Tuning a minibinder against a RelE/ParE family toxin

The target is a type II toxin-antitoxin system RelE/ParE family toxin from Legionella gresilensis: MNDINKLITVVETAEFIKQASKFMSDETRREFIDYIAASPCSGDLITGTGGVRKVRWASDPAKGKSGGSRVIYFYHNDNMPLFLFTAYSKATRENISQSERNALKMVVKQLVDIYRSDNND

The starting design is a minibinder of 82 residues: MKKKLSKEAKELEEEAKEYGLNVYFFPGMDSPEELKKFKKFLKRYVKPKDSKDFKNSINDDLGRAERLDFLAKSLSKKGEKE

Co-folded model of the target and the binder:
């Protein structure tokens, strides 16, 4: 379990940047990054993904969005960065299919393997 | 005043953008070891050659960035039909 005293390195993927910009200001997005870096386990685990989580965050009312958004991210442990995969509004998407969960599991395993194997030496 | 990121961390943040990533290192968490690990990760995150042979590669991590990007785009799309 992670305490809020820890700040993990956060990586935004290109897709997260693209999607979040649709309903988050730069300020709202930076607030989220600070929050999730301090609370990497705050999101709910998505079953069958090997560590992918989703968490709700505020939308920017100035962009005409309300109700909030979901951020999909991967957190393994404090020895590698937390990866922001994407975001979407609640109205856009309800569920992540079993096929998507299986694919996430394979991708995050590969990310972990890359990070570990390159740093053992 | 706040701590500042090292020059190496700032340079690595700029390098990551060439791969389509924004990395946020926090002051005090940008040790030389952390930066070295991330730099090695970026080298393996390089846009891969698209090939069916990729899944058979023993020591080749090419394609991981492409798979991540494809999957992230798939998760973002409205109209998930299942």
């Amino acid at each position: 379990m992670n305490d809020i005293n820890k700040l993990i390195t956060v990586v935004e993927t290109a897709e997260f940047i693209k999607q979040a910009s649709k309903f988050m200001s730069d300020e709202t997005r930076r607030e989220f990054i600070d929050y999730i870096a301090a609370s990497p386990c705050s999101g709910d685990l998505i079953t069958g993904t090997g560590g992918v989580r989703k968490v709700r965050w505020a939308s920017d009312p100035a962009k005409g969005k309300s109700g909030g958004s979901r951020v999909i991210y991967f957190y393994h442990n404090d020895n590698m960065p937390l990866f922001l995969f994407t975001a979407y509004s609640k109205a856009t998407r309800e569920n992540i299919s079993q096929s998507e969960r299986n694919a996430l599991k394979m991708v995050v395993k590969q990310l972990v393997d890359i990070y570990r194997s390159d740093n053992n030496d | 005043m706040k701590k500042k990121l090292s020059k190496e961390a700032k340079e690595l943040e700029e390098e990551a953008k060439e791969y389509g990533l924004n990395v946020y290192f926090f002051p005090g968490m940008d040790s030389p070891e952390e930066l070295k690990k991330f730099k090695k990760f970026l080298k393996r995150y390089v846009k891969p050659k698209d090939s069916k042979d990729f899944k058979n590669s023993i020591n080749d991590d090419l394609g991981r960035a492409e798979r991540l990007d494809f999957l992230a785009k798939s998760l973002s799309k409205k109209g998930e039909k299942e």

The site has two parts. The target's strand V10 to E12 pairs through its backbone with the binder's strand N22 to Y24. Beside it, a largely hydrophobic target surface, including F83, F85, V107, L111 and I114, receives the binder's second and fourth helices. All structures and outcomes here are computed, and none is measured in a lab. Each mutant is built on the best design so far and compared with it.

The first change is L68F, in the binder's fourth helix, where leucine rests against target F85 and V107. Predicted affinity is conserved, and the change is not kept. Phenylalanine holds both partners and adds target T13, which suggests that either hydrophobic side chain serves here.

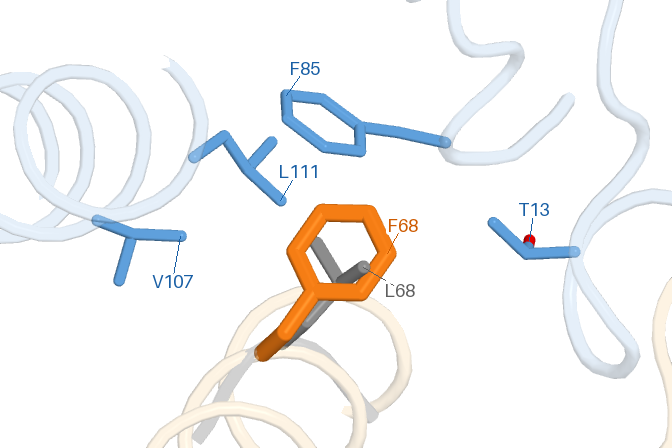
L68F beside target T13, F85 and V107, with the old side chain gray, the new one orange and target residues blue. Each close-up shows one of several predicted models, with close polar atoms joined by dashes; the discussion ignores those that don't recur across predictions.

Next is K37R+E80K. Binder K37, in the second helix, touches target N119, while binder E80, in the tail, has no steady partner. The pair seems to help modelled binding and is carried forward. R37 hydrogen bonds to the backbone of target N79 and lies against target Y115, K80 remains free, and the binder shifts. Arginine's broad hydrogen-bonding group is a plausible cause, but neither change is tested alone.

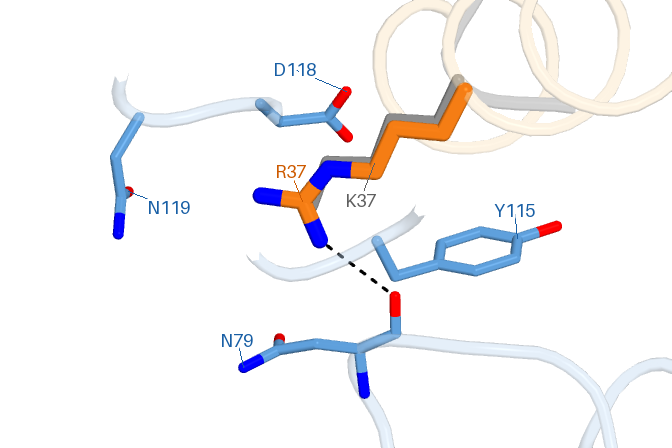
K37R with target N79, Y115 and N119.

L21A alters the loop just before the binder's strand, where leucine covers target V11. The computed verdict is that binding worsens, so leucine stays. Alanine only grazes target E12 and I17, and the binder moves. A methyl group is probably too small to shield the valine beside the paired strands.

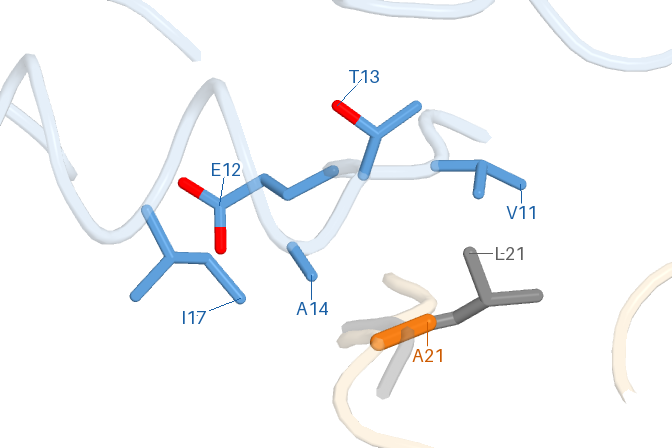
L21A with target V11, E12 and I17.

F26E lies just past the binder's strand, where the ring meets target L7, I8 and A37. It is expected to leave affinity intact and is not adopted. Glutamate still touches target L7 and I8, and its backbone bonds to target T9. The binder shifts, gaining some contacts and losing others, which may balance out.

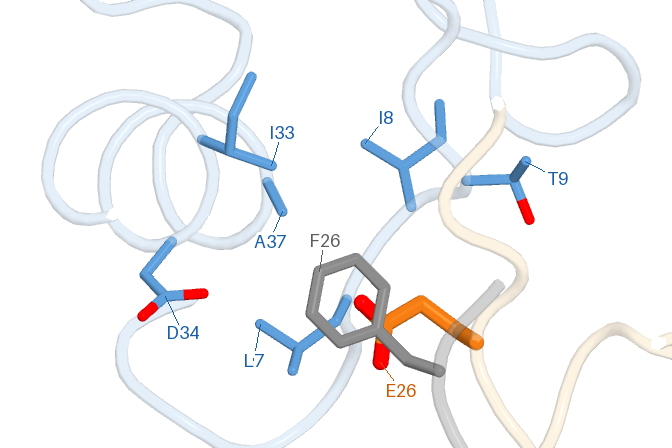
F26E with target L7, I8, T9 and A37.

R64L is in the binder's fourth helix. The arginine now hydrogen bonds to target Q19 and forms a salt bridge with target E100, close to target R93. The prediction is a gain in affinity, and this becomes the best design so far. Leucine fits against target T86 and E100, while binder I58 and D60 pick up target A14, K18 and Q19. Nonpolar packing and relief from a neighboring positive charge likely outweigh the lost polar bonds.

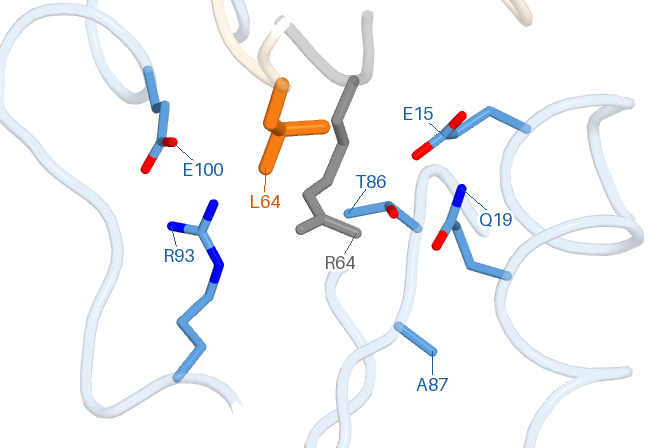
R64L with target Q19, T86, R93 and E100.

I58L swaps isomers in the binder's third helix, where the residue touches target A14 and E15 and bonds through its backbone to target K18. According to the prediction, the binder holds the target no better or worse, and isoleucine stays. Leucine makes the same contacts, so the branching seems unimportant.

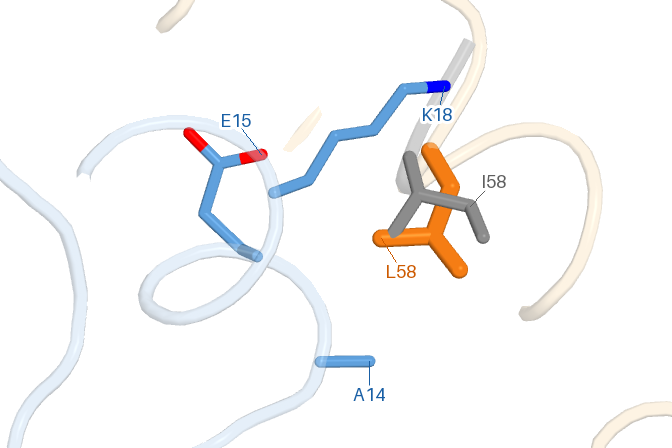
I58L with target A14, E15 and K18.

L64S replaces the binder leucine lying against target T86 and E100. Predicted affinity is severely compromised, and leucine is retained. The binder repositions, leaving serine just brushing target Q110 and I114, and binder I58 lets go of target A14 and K18. Both arginine and leucine offer more carbon surface than serine, so this position probably needs bulk to seat the helix.

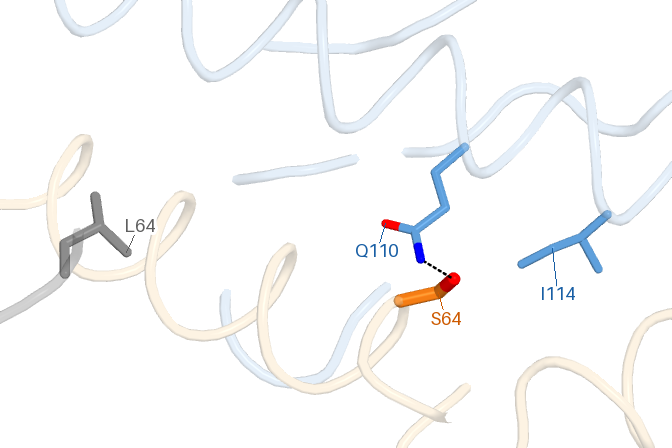
L64S with target Q110 and I114, the earlier binder superimposed on the mutant.

In Y24D+F38W, the binder's strand tyrosine hydrogen bonds to target E12 and touches target R30 and I33, and its second-helix phenylalanine meets target V11 and P81. The pair seems to hurt modelled binding and is dropped. D24 keeps the backbone pairing and forms a salt bridge with target R30, but sits near negatively charged target E12. W38 keeps both partners and adds target T9. Repulsion or crowding could be responsible, and the two changes cannot be separated.

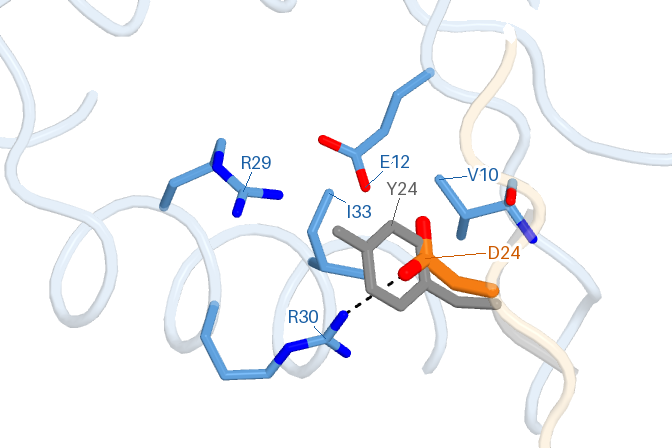
Y24D with target V10, E12, R30 and I33.

K40H alters a lysine in the binder's second helix that leans on target D118. The computed verdict is improved binding, and the change is kept. Histidine hydrogen bonds to that aspartate, binder Y45 reaches target I114, and the backbone of binder L75 bonds to target Q110. The ring may hold a hydrogen bond donor in place better than flexible lysine does.

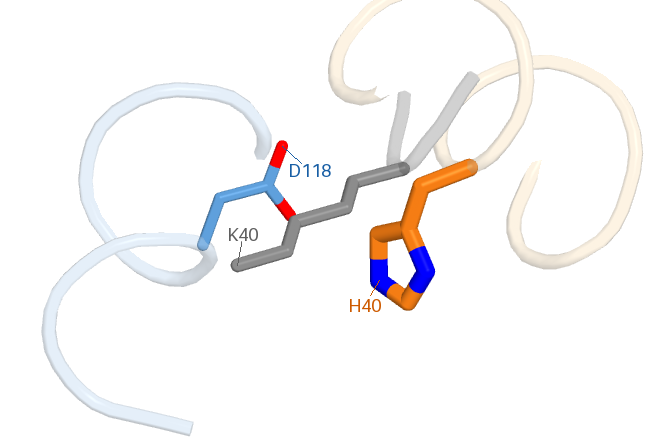
K40H with target D118.

V23L+A72L enlarges two binder residues, the strand valine on target V11 and the fourth-helix alanine on target M106 and V107. It is expected to lower affinity sharply and is discarded. In a rearranged complex, L23 meets target T9 and L72 meets target T13, E15 and F85, while binder F54 and I58 leave target A14. One or both leucines may fit the earlier arrangement poorly.

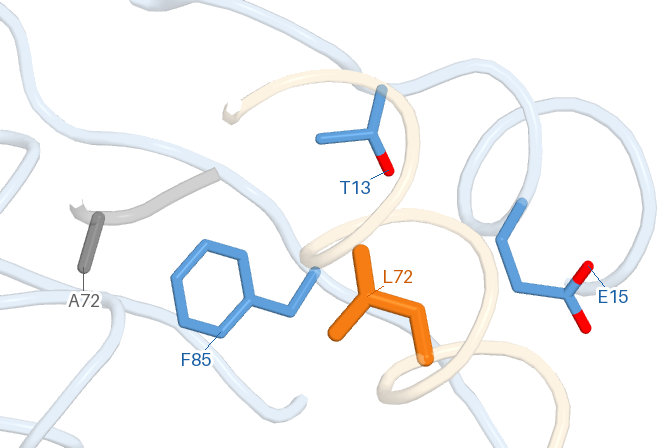
A72L with target T13, E15 and F85, the earlier binder superimposed on the mutant.

D69P changes a residue of the binder's fourth helix that only skims target A103. The prediction is a large loss in affinity, so aspartate stays. Proline has no steady partner, and the binder shifts, separating its F38 from target V11. Proline lacks the amide hydrogen a helix needs, so it probably distorts this one.

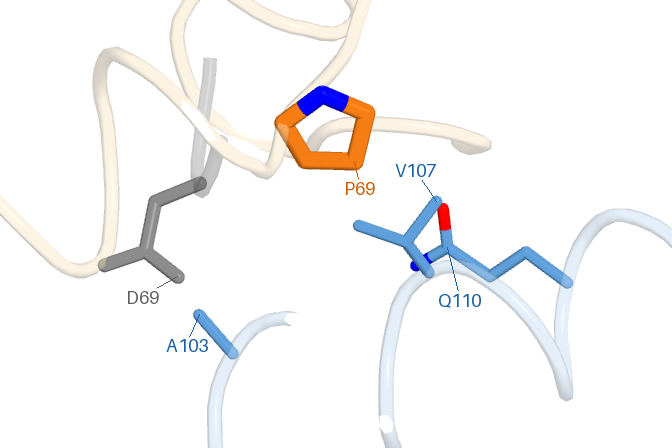
D69P with target A103, V107 and Q110.

L71E, in the same binder helix, replaces a leucine resting on target V107. According to the prediction, the binder becomes far worse at holding the target, and the change is rejected. Glutamate finds no lasting contact, and the binder moves. Burying a charge against valine is costly, which likely drives the rearrangement.

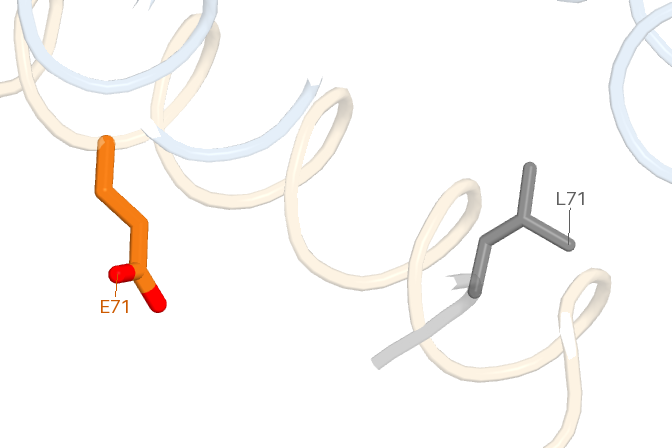
L71E, the earlier binder superimposed on the mutant, with no target residue near enough to draw.

S76Q is in the binder's tail, where serine lightly touches target Q110. The mutant's predicted affinity is conserved, and serine stays. Glutamine makes the same faint contact, so the position appears peripheral.

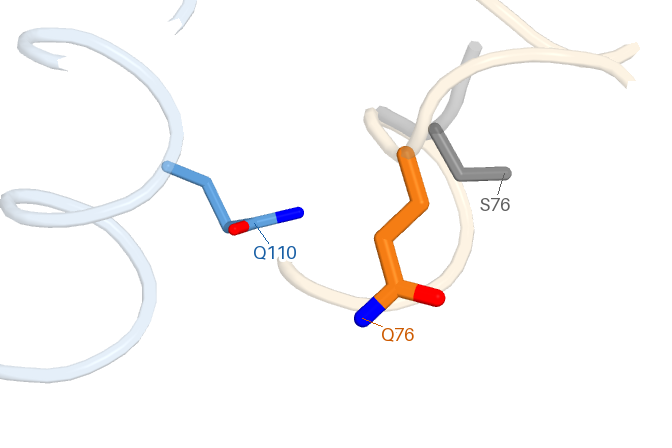
S76Q with target Q110.

R44Q changes an arginine in the binder's second helix that now has no steady target contact. It seems to hurt modelled binding and is not kept. Glutamine touches target I114, but binder Y45 loses that residue, binder L21 loses target T13, and binder L75 loses its backbone bond to target Q110. The cost may therefore be indirect.

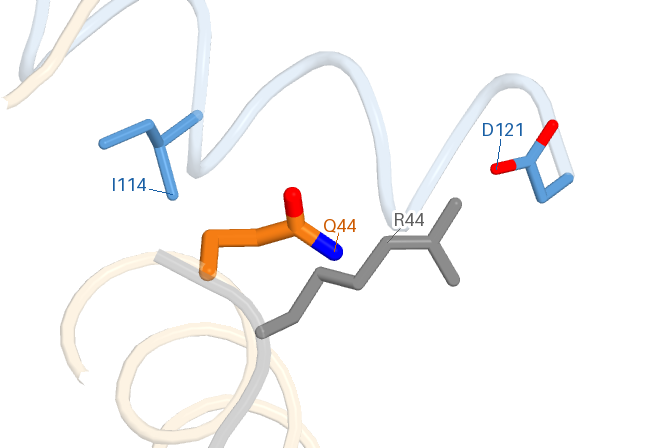
R44Q with target I114 and D121.

F54V is in the binder's third helix, where the ring lies over target A14. The computed verdict is much worse binding, and phenylalanine stays. Valine makes no steady contact, the binder shifts, and its I58 leaves target A14 and E15. A small target alanine probably needs a large side chain to reach it.

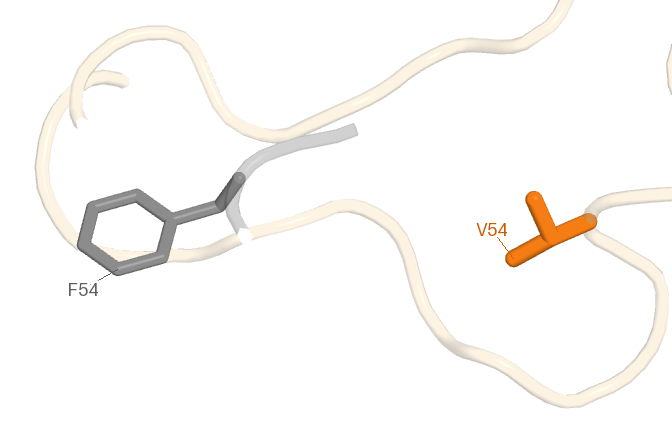
F54V, the earlier binder superimposed on the mutant, with no target residue near enough to draw.

A72Y replaces the binder alanine facing target M106 and V107. It is expected to leave affinity intact and is not adopted. Tyrosine keeps both partners and adds target Q110, which loses its bond to binder L75. There is apparently room here, so size at position 72 alone is unlikely to explain V23L+A72L.

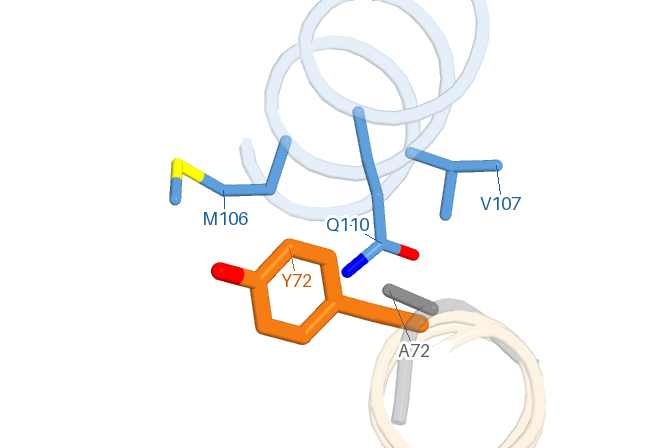
A72Y with target M106, V107 and Q110.

H40N replaces the binder histidine bonded to target D118. The prediction is a loss in affinity, so histidine stays. Asparagine has no steady partner, and binder R37 loses target N79, although binder R44 forms a salt bridge with target D118. Shorter than histidine or lysine, asparagine may simply not reach.

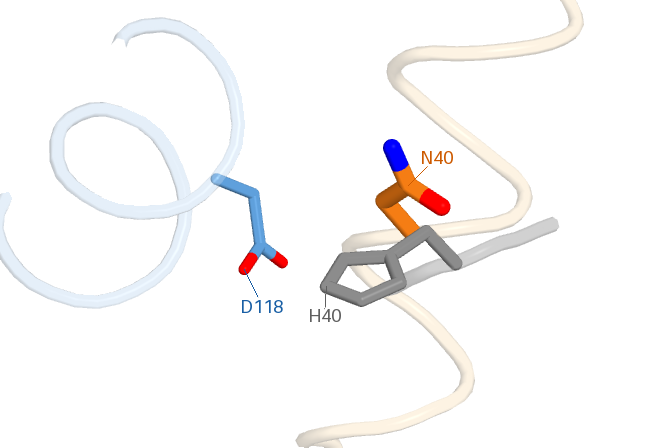
H40N with target D118.

R44N returns to the binder arginine that lacks a steady partner. According to the prediction, the binder is worse at holding the target, and arginine stays. Asparagine grazes target I114 and S117, and binder L21, Y45 and L75 lose the same contacts as in R44Q. Arginine's own contacts do not explain its advantage.

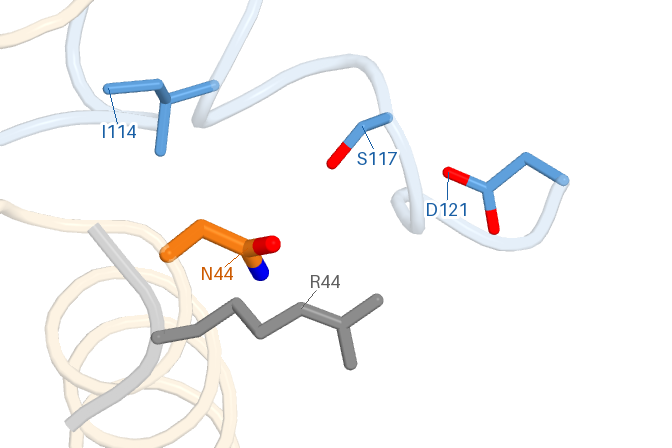
R44N with target I114, S117 and D121.

The best design overall carries K37R+K40H+R64L+E80K and is predicted to bind far better than the start, with a confidently modelled interface: MKKKLSKEAKELEEEAKEYGLNVYFFPGMDSPEELKRFKHFLKRYVKPKDSKDFKNSINDDLGLAERLDFLAKSLSKKGKKE

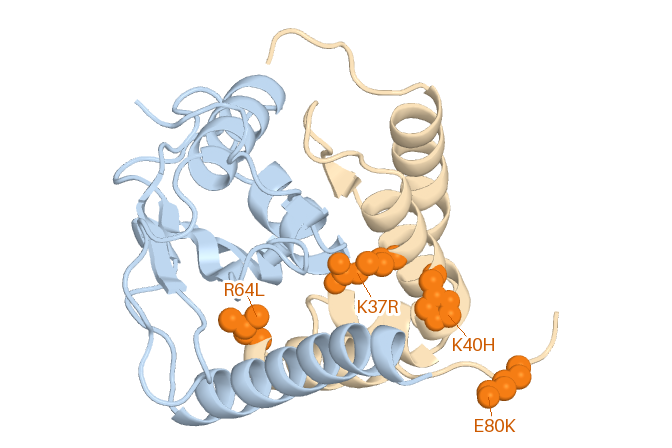
The final complex, with the target pale blue, the binder pale orange and the side chains that differ from the start as orange spheres.

The predictions favor a binder that pairs its residues 22 to 24 with the target strand V10 to E12 and covers the neighboring hydrophobic surface. Leucine is preferred to alanine at binder position 21, over target V11. In the binder's second helix, F41 sits among target F83, L111, I114 and Y115, though it is never varied. Histidine at 40 suits target D118, arginine at 44 outperforms both amides, and arginine at 37 belongs to a favorable pair of changes.

Further along the binder, the predictions favor a large ring at 54 over target A14, leucine at 64 against target T86 and E100, and a hydrophobic residue at 71 on target V107. Binder positions 26, 58, 68, 72 and 76 each tolerate the single change tried, without gain. The predictions argue against shrinking binder residues 21, 54 or 64, placing a negative charge at 71, putting proline in the fourth helix, and the combinations Y24D+F38W and V23L+A72L.